The target is the LSM domain-containing protein from Hexamita inflata.

Target sequence: MKLLSFLQGLKNQRVKIELKSHYVIEGTVSNVDAYMNVFLLNATIFNNGNELQKVDTIAIRGSTIADVQFSDDFNVDLYLSKAYSKEQAKQK

Starting nanobody (VHH), numbered sequentially along the chain: QVQLQESGGGLVQAGGSLRLSCAASGNYRSIDFVGWYRQAPGKEREFVAGIAPDMRFSADSVKGRFTISRDNAKNTVYLQMNSLKPEDTAVYYCAADTDSTVAAYWGQGTQVTVSS

Every structure and binding effect described here was predicted by computation, not measured.

## Variant 1

The F33H, D54S and D97P variant's affinity for the target was estimated to be far lower than that of the starting design. In the starting binder, F33 lay against target F6, D54 formed a salt bridge with target K20, and D97 hydrogen-bonded to the backbone of target M1. Serine and proline could not supply those acidic groups, but the variant had no reliable placement, so the cause stayed uncertain.

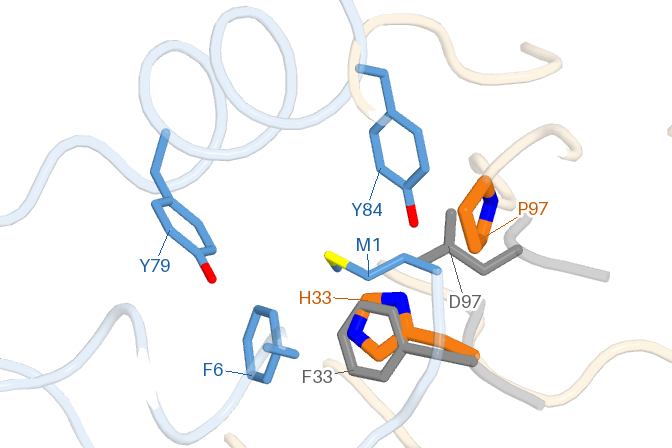
Binder edits D97P and F33H near target M1, F6, Y79 and Y84, with old side chains gray, new ones orange and target residues blue. Each close-up shows one of several predicted models, with close polar atoms joined by dashes; the text follows the consensus of the predictions, so the two can differ.

## Variant 2

The F57Y, D97H and A104Y variant, modelled in complex with the target, was seemingly a much weaker binder than the start. Binder F57, in CDR2, had sat among target L3, F6, L7, V68 and F70. A tyrosine hydroxyl may have been unwelcome in so nonpolar a pocket, although no dependable complex emerged and the two CDR3 edits could have contributed.

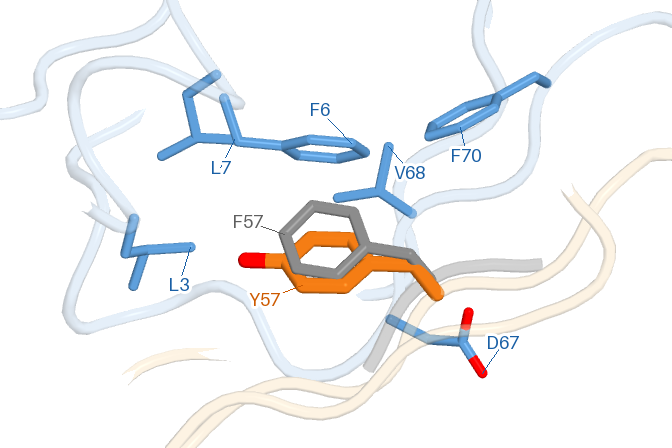
Binder edit F57Y, laid onto the earlier design's pose, among target L3, F6, L7, V68 and F70.

## Variant 3

After F57W, A59Y and Y105R, the binder was predicted to bind far more loosely than the start. Tryptophan may have overfilled the pocket around binder F57, while tyrosine added bulk where binder A59 had only grazed target Q69, F70 and D72. Binder Y105 had made no stable contact. The variant could not be placed with confidence, so crowding remained an inference.

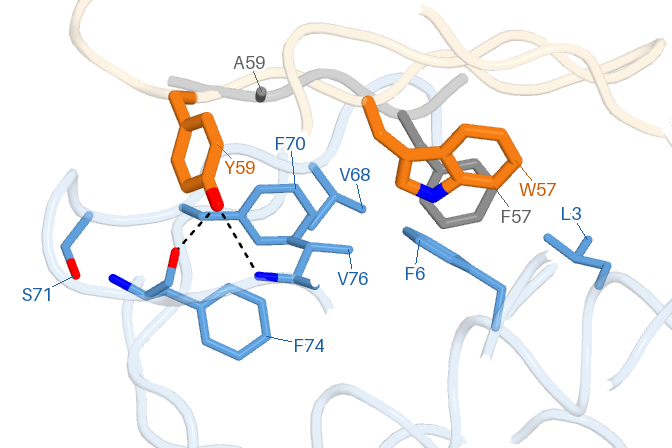
Binder edits F57W and A59Y near target L3, F6, V68, F70 and V76.

## Variant 4

R56T, S58H and S100D left the nanobody a stronger predicted binder, and all three were carried forward in the new running best. Binder positions 56 and 58, in CDR2, kept their backbone hydrogen bonds to the target strand at A66, V68 and F70. T56 added hydrogen bonds to target D67 and the A66 backbone, and H58 also bonded to D67. These polar side chains plausibly reinforced the strand pairing. Binder M55 gained contact with target L3, while D100, like the serine before it, only brushed target K2.

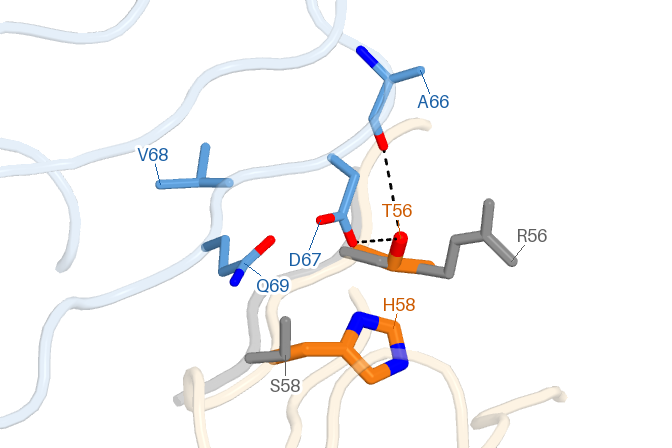
Binder edits S58H and R56T beside target A66, D67, V68 and Q69.

## Variant 5

The D32E, F33I and T101N variant's affinity was estimated to be close to that of the running best, and it was not kept. In CDR1, I33 traded the ring's packing against target F6 for glancing contact with M1, L3 and F6. Binder positions 32 and 101 were marginal to the interface before and after. The aromatic ring at 33 thus appeared dispensable.

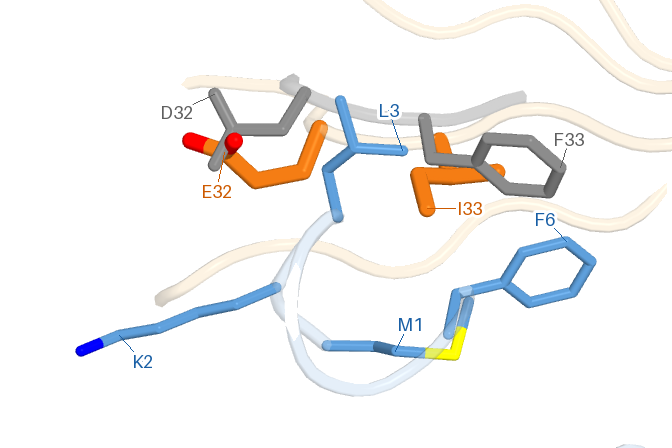
Binder edits F33I and D32E near target M1, K2, L3 and F6.

## Variant 6

Modelled with the target, the F57W, D97S and A103M variant seemed a far weaker binder than the running best. Binder A103 had rested against target E87 and K90, and D97 had only skimmed target K2. No trustworthy complex showed what replaced these contacts. A second poor result with W57 fitted the idea of a pocket too small for it, without isolating that edit.

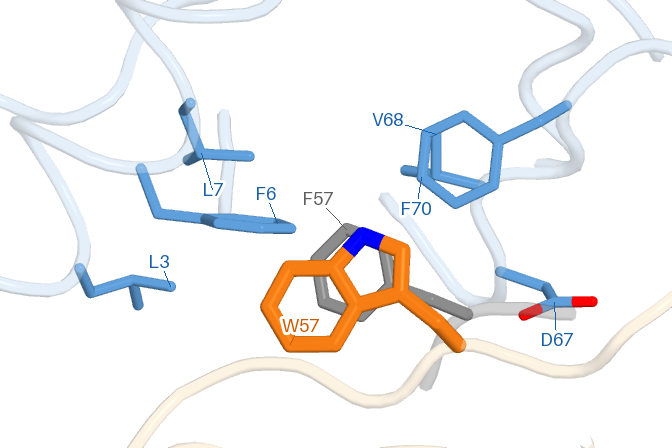
Binder edit F57W among target L3, F6, L7, V68 and F70.

## Variant 7

After T56K, T101W and A104K, binding was expected to be much looser than for the running best. K56 kept the backbone pairing but lost threonine's extra hydrogen bonds to target A66 and D67, and formed no salt bridge with D67 despite its charge. In CDR3, W101 met target K2 and K104 met target Y84. These gains apparently could not offset the losses, which included binder F33, Y37 and A52 leaving target F6, V76 and L3, respectively.

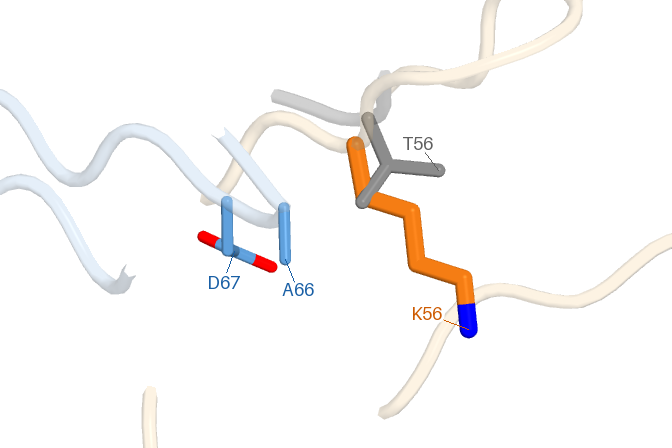
Binder edit T56K beside target A66 and D67.

## Variant 8

R29D, V34T and D97Y made the nanobody a stronger predicted binder, and it became the running best. In CDR3, D97 had by then scarcely reached target K2, whereas Y97 lay against both K2 and L80. An aromatic ring suits leucine and the hydrocarbon stem of lysine, making this the most visible explanation. Binder positions 29 and 34 had no lasting target contact but could have acted indirectly. Among other shifts, binder A59 gained packing against target F70, and D54 lost its salt bridge to target K20.

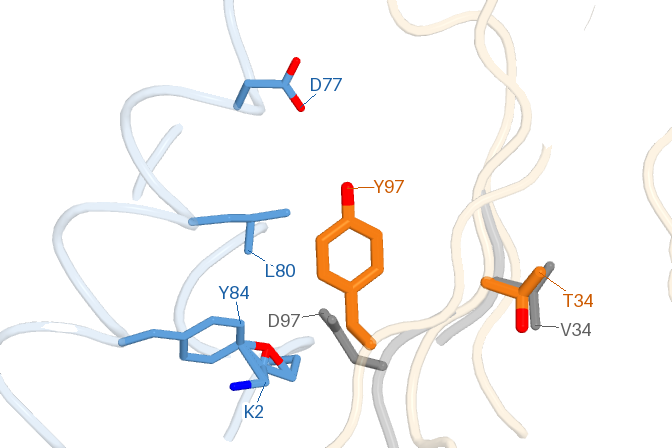
Binder edits D97Y and V34T, with the old binder laid onto the new pose, near target K2, D77, L80 and Y84.

## Variant 9

The estimated affinity of the F33Y, T56I and A59G variant was far below that of the running best. Isoleucine is branched like threonine but has no hydroxyl to offer target D67, and glycine removed the methyl group that had touched target F70. Tyrosine added a polar group to the ring facing target F6. With no reliable complex, none of these possible causes could be confirmed.

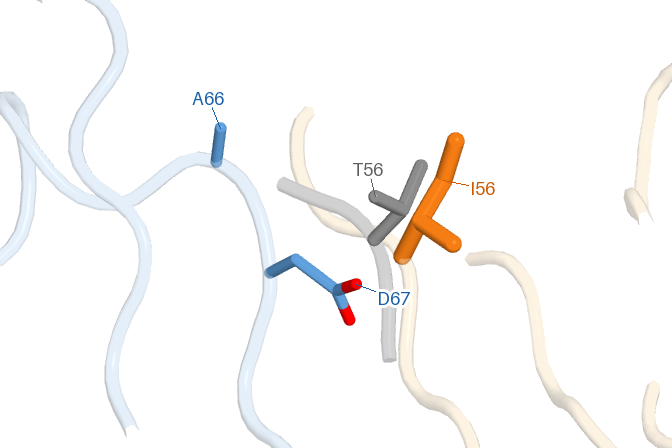
Binder edit T56I next to target A66 and D67.

## Variant 10

The F33I, P53A and V102S variant, modelled in complex, was seemingly a stronger binder and became the running best. I33 lay against target K2 and L3, where phenylalanine had contacted F6. Binder D32 gained a hydrogen bond to the target L3 backbone, and D54 regained its salt bridge with target K20. A53 had no steady contact, and S102 gave up valine's contact with target Q88. Because F33I had also appeared in the neutral variant 5, any benefit from it probably depended on the surrounding sequence.

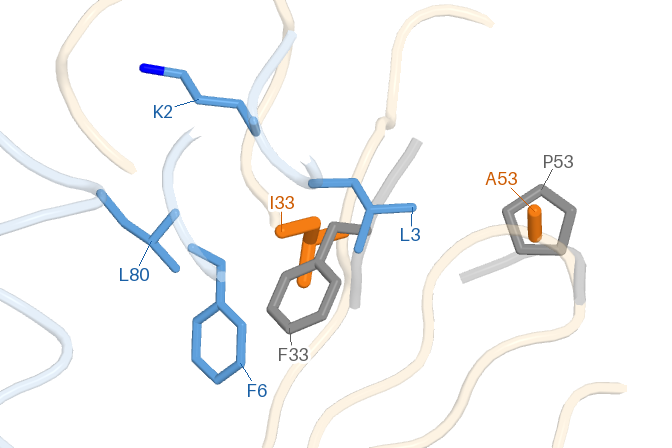
Binder edits F33I and P53A with target K2, L3, F6 and L80.

## Variant 11

After D32G, H58Q and Y97W, the binder was predicted to hold the target far more loosely than the running best did. G32 lost aspartate's hydrogen bonds to the backbone of target K2 and L3, and neighbouring I33 lost both residues too. Q58 preserved the strand pairing and the bond to target D67, while W97 kept target L80 but exchanged K2 for M1. A weakened CDR1 grip on the target's N-terminus was a plausible cause.

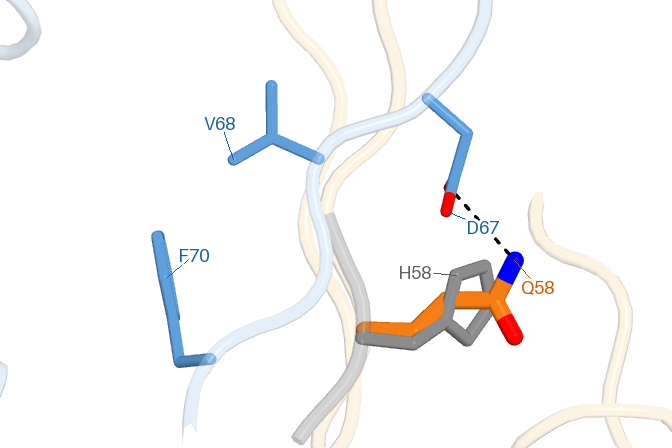
Binder edit H58Q beside target D67, V68 and F70.

## Variant 12

T56L, D99Y and A104V left a much weaker predicted binder than the running best. L56 kept the backbone pairing but put a nonpolar side chain against target D67, where threonine had hydrogen-bonded. Y99 lost aspartate's bond to the target K2 backbone, and V104 stayed out of steady contact. Losing polar partners at two separate sites may explain the drop, along with binder I33 parting from target K2 and L3.

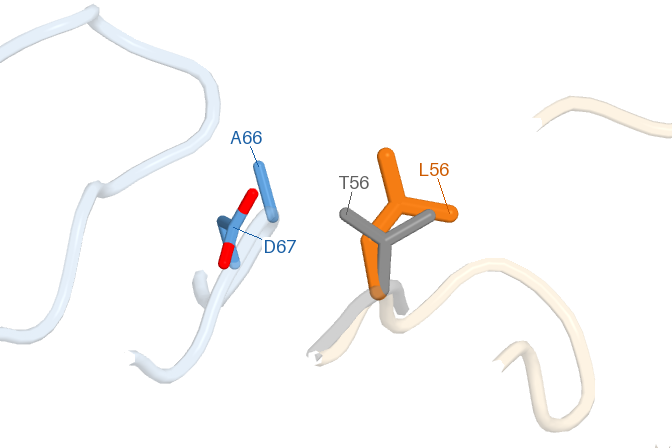
Binder edit T56L beside target A66 and D67.

## Variant 13

The D32Y, A59T and A104V variant's affinity was estimated to be about equal to that of the running best, which stayed in place. Y32 still touched target K2 but lost the hydrogen bonds to the target backbone, and I33 lost its packing. Meanwhile, T59 kept target F70 and added a hydrogen bond to D72, and V104 reached target Y84. Gains and losses may have cancelled.

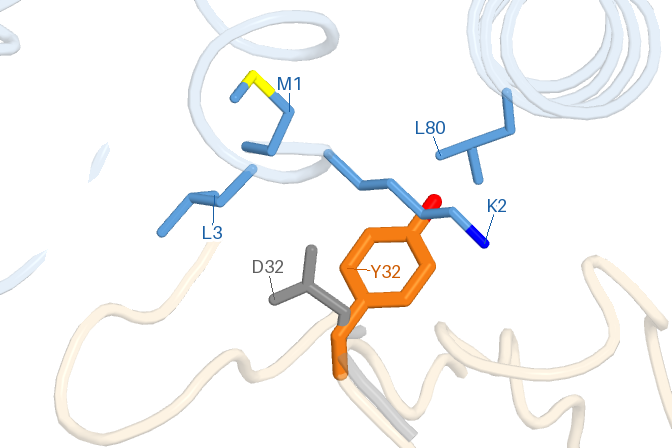
Binder edit D32Y near target M1, K2, L3 and L80.

## Variant 14

In its modelled complex, the D32W, D54Q and M55K variant seemed a weaker binder than the running best. Q54 lost the salt bridge to target K20. K55 bonded to the backbone of target G62 but gave up methionine's nonpolar contacts with L7 and I65. W32 spread across target K2, L3, F6 and L80 at the cost of aspartate's hydrogen bonds, and that broader contact apparently did not repay the losses.

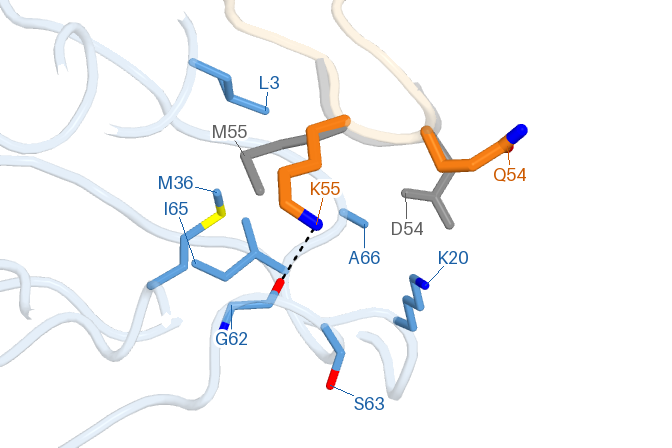
Binder edits M55K and D54Q near target K20, G62, I65 and A66.

## Variant 15

After F57S, Y97G and D100T, predicted binding was far looser than for the running best. The edits removed two binder rings, one from the hydrophobic pocket and one from target K2 and L80, while D100 had made no steady contact. The variant had no credible placement, but the loss of so much nonpolar surface was a reasonable explanation.

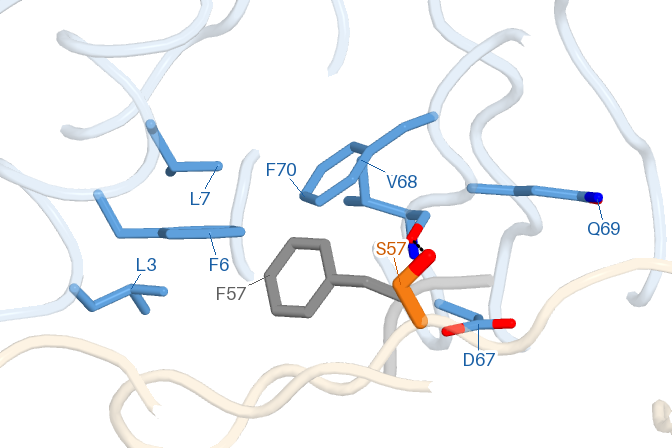
Binder edit F57S among target L3, F6, L7, V68 and F70.

## Variant 16

D54Q, T56I and F57L left the nanobody a far weaker predicted binder than the running best. L57 still reached target L3, F6 and V68 but no longer L7 or F70, suggesting that it underfilled the pocket. I56 lost threonine's extra hydrogen bonds to target A66 and D67, and Q54 lost the salt bridge with target K20. Each CDR2 edit removed something, so none could be blamed alone.

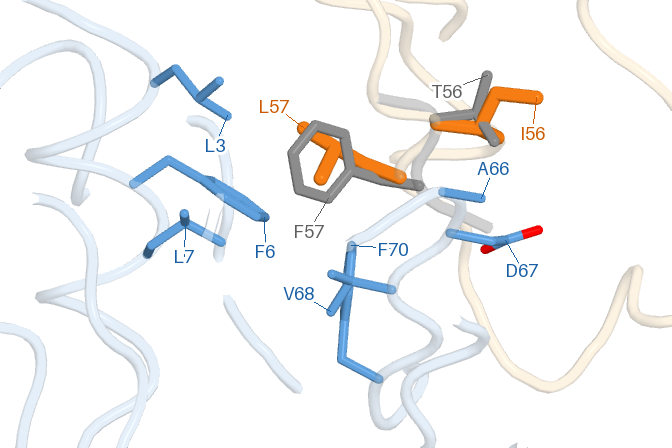
Binder edits F57L and T56I with target L3, F6, L7, A66, D67, V68 and F70.

## Variant 17

The D32E, A52G and D99S variant's affinity was estimated to be lower than that of the running best. E32 touched target M1 and K2 without aspartate's bonds to the K2 and L3 backbone, suggesting that charge alone did not secure them. S99 likewise lost its bond to target K2, and G52 hardly reached target L3, which alanine had packed against. Together the edits appeared to loosen the hold on the target's N-terminus.

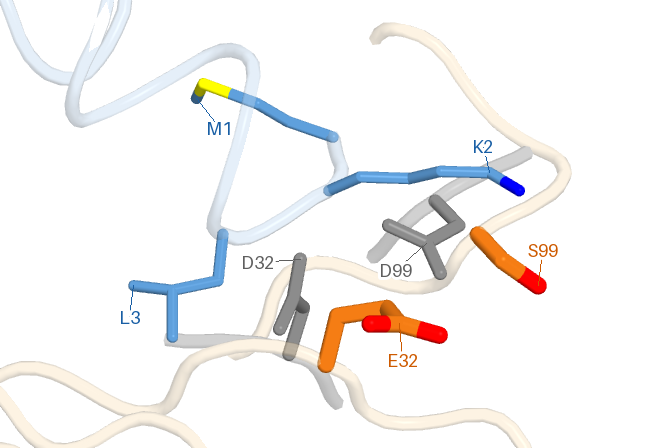
Binder edits D32E and D99S near target M1, K2 and L3.

## Variant 18

The I33V, M55F and Y97I variant, modelled with the target, was seemingly a much weaker binder than the running best. F55 kept methionine's contacts with target L7 and I65 and added L3, A66 and V68. However, the smaller V33 and I97 lost steady contact, and framework residues Y37 and R45 lost their polar links to target D77. A richer local contact apparently could not make up for these wider losses.

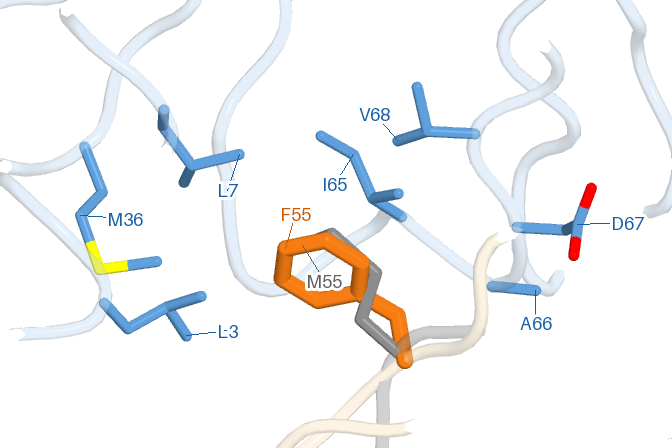
Binder edit M55F among target L3, L7, I65, A66 and V68.

## Variant 19

After M55W, F57K and D99M, the binder was expected to bind far more loosely than the running best. Lysine brought a charge to the position that had filled the hydrophobic pocket, tryptophan added bulk where methionine had met target L7 and I65, and M99 removed the carboxylate bonded to target K2. Any of these could have hurt, and no confident complex was available to distinguish them.

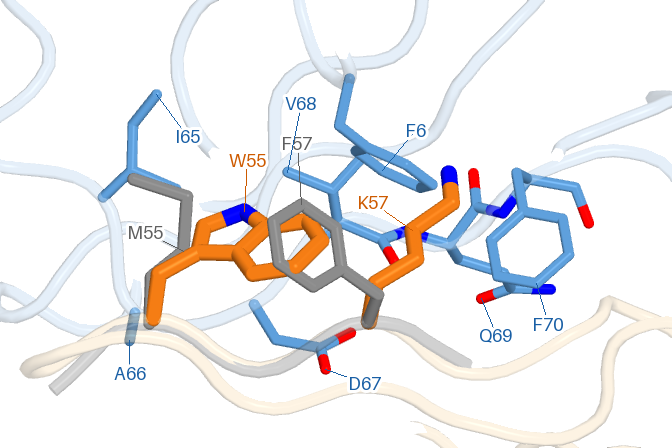
Binder edits M55W and F57K, laid onto the earlier design's pose, near target F6, I65, V68 and F70.

## What the predictions favor

The overall best was variant 10, predicted to bind far better than the start. It carried R29D, F33I, V34T, P53A, R56T, S58H, D97Y, S100D and V102S.

Final sequence: QVQLQESGGGLVQAGGSLRLSCAASGNYDSIDITGWYRQAPGKEREFVAGIAADMTFHADSVKGRFTISRDNAKNTVYLQMNSLKPEDTAVYYCAAYTDDTSAAYWGQGTQVTVSS

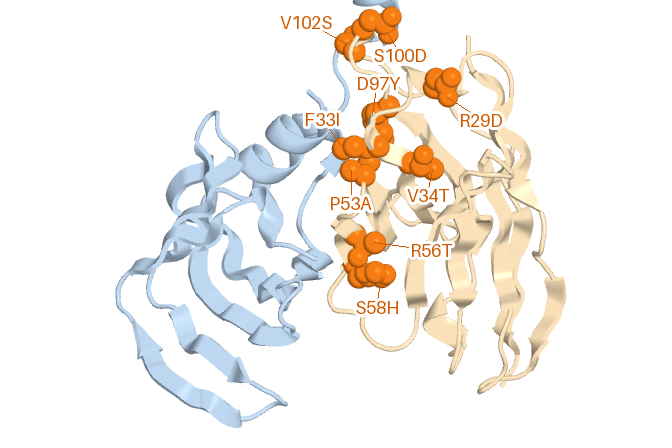
The whole final complex, with the target pale blue, the binder pale orange and side chains that differ from the start as orange spheres.

The predictions favor a binder that pairs its backbone at positions 56, 58 and 60 with the target strand from A66 to F70, and sets F57 into the pocket of target L3, F6, L7, V68 and F70. Nonpolar binder residues F47, A52 and M55 extend that core. Beside it, they favor hydrogen-bonding side chains, T56 and H58, facing target D67. Complementary charges surround the site: binder D54 with target K20, binder K63 with target E18 and D67, and binder R45 with target D77, which binder Y37 also hydrogen-bonds. The framework contacts were never tested by editing.

At the target's N-terminus, the predictions favor aspartates at binder 32 and 99 to bond with the backbone, I33 against target K2 and L3, and Y97 spanning target K2 and L80.

Because edits always came in threes, these preferences are inferences. The clearest thing to avoid is replacing F57, since every variant that did so, with a larger, smaller or more polar residue, was predicted to bind far worse. The predictions also disfavor lysine or purely nonpolar side chains at 56, and extra bulk gained at the expense of existing hydrogen bonds and salt bridges.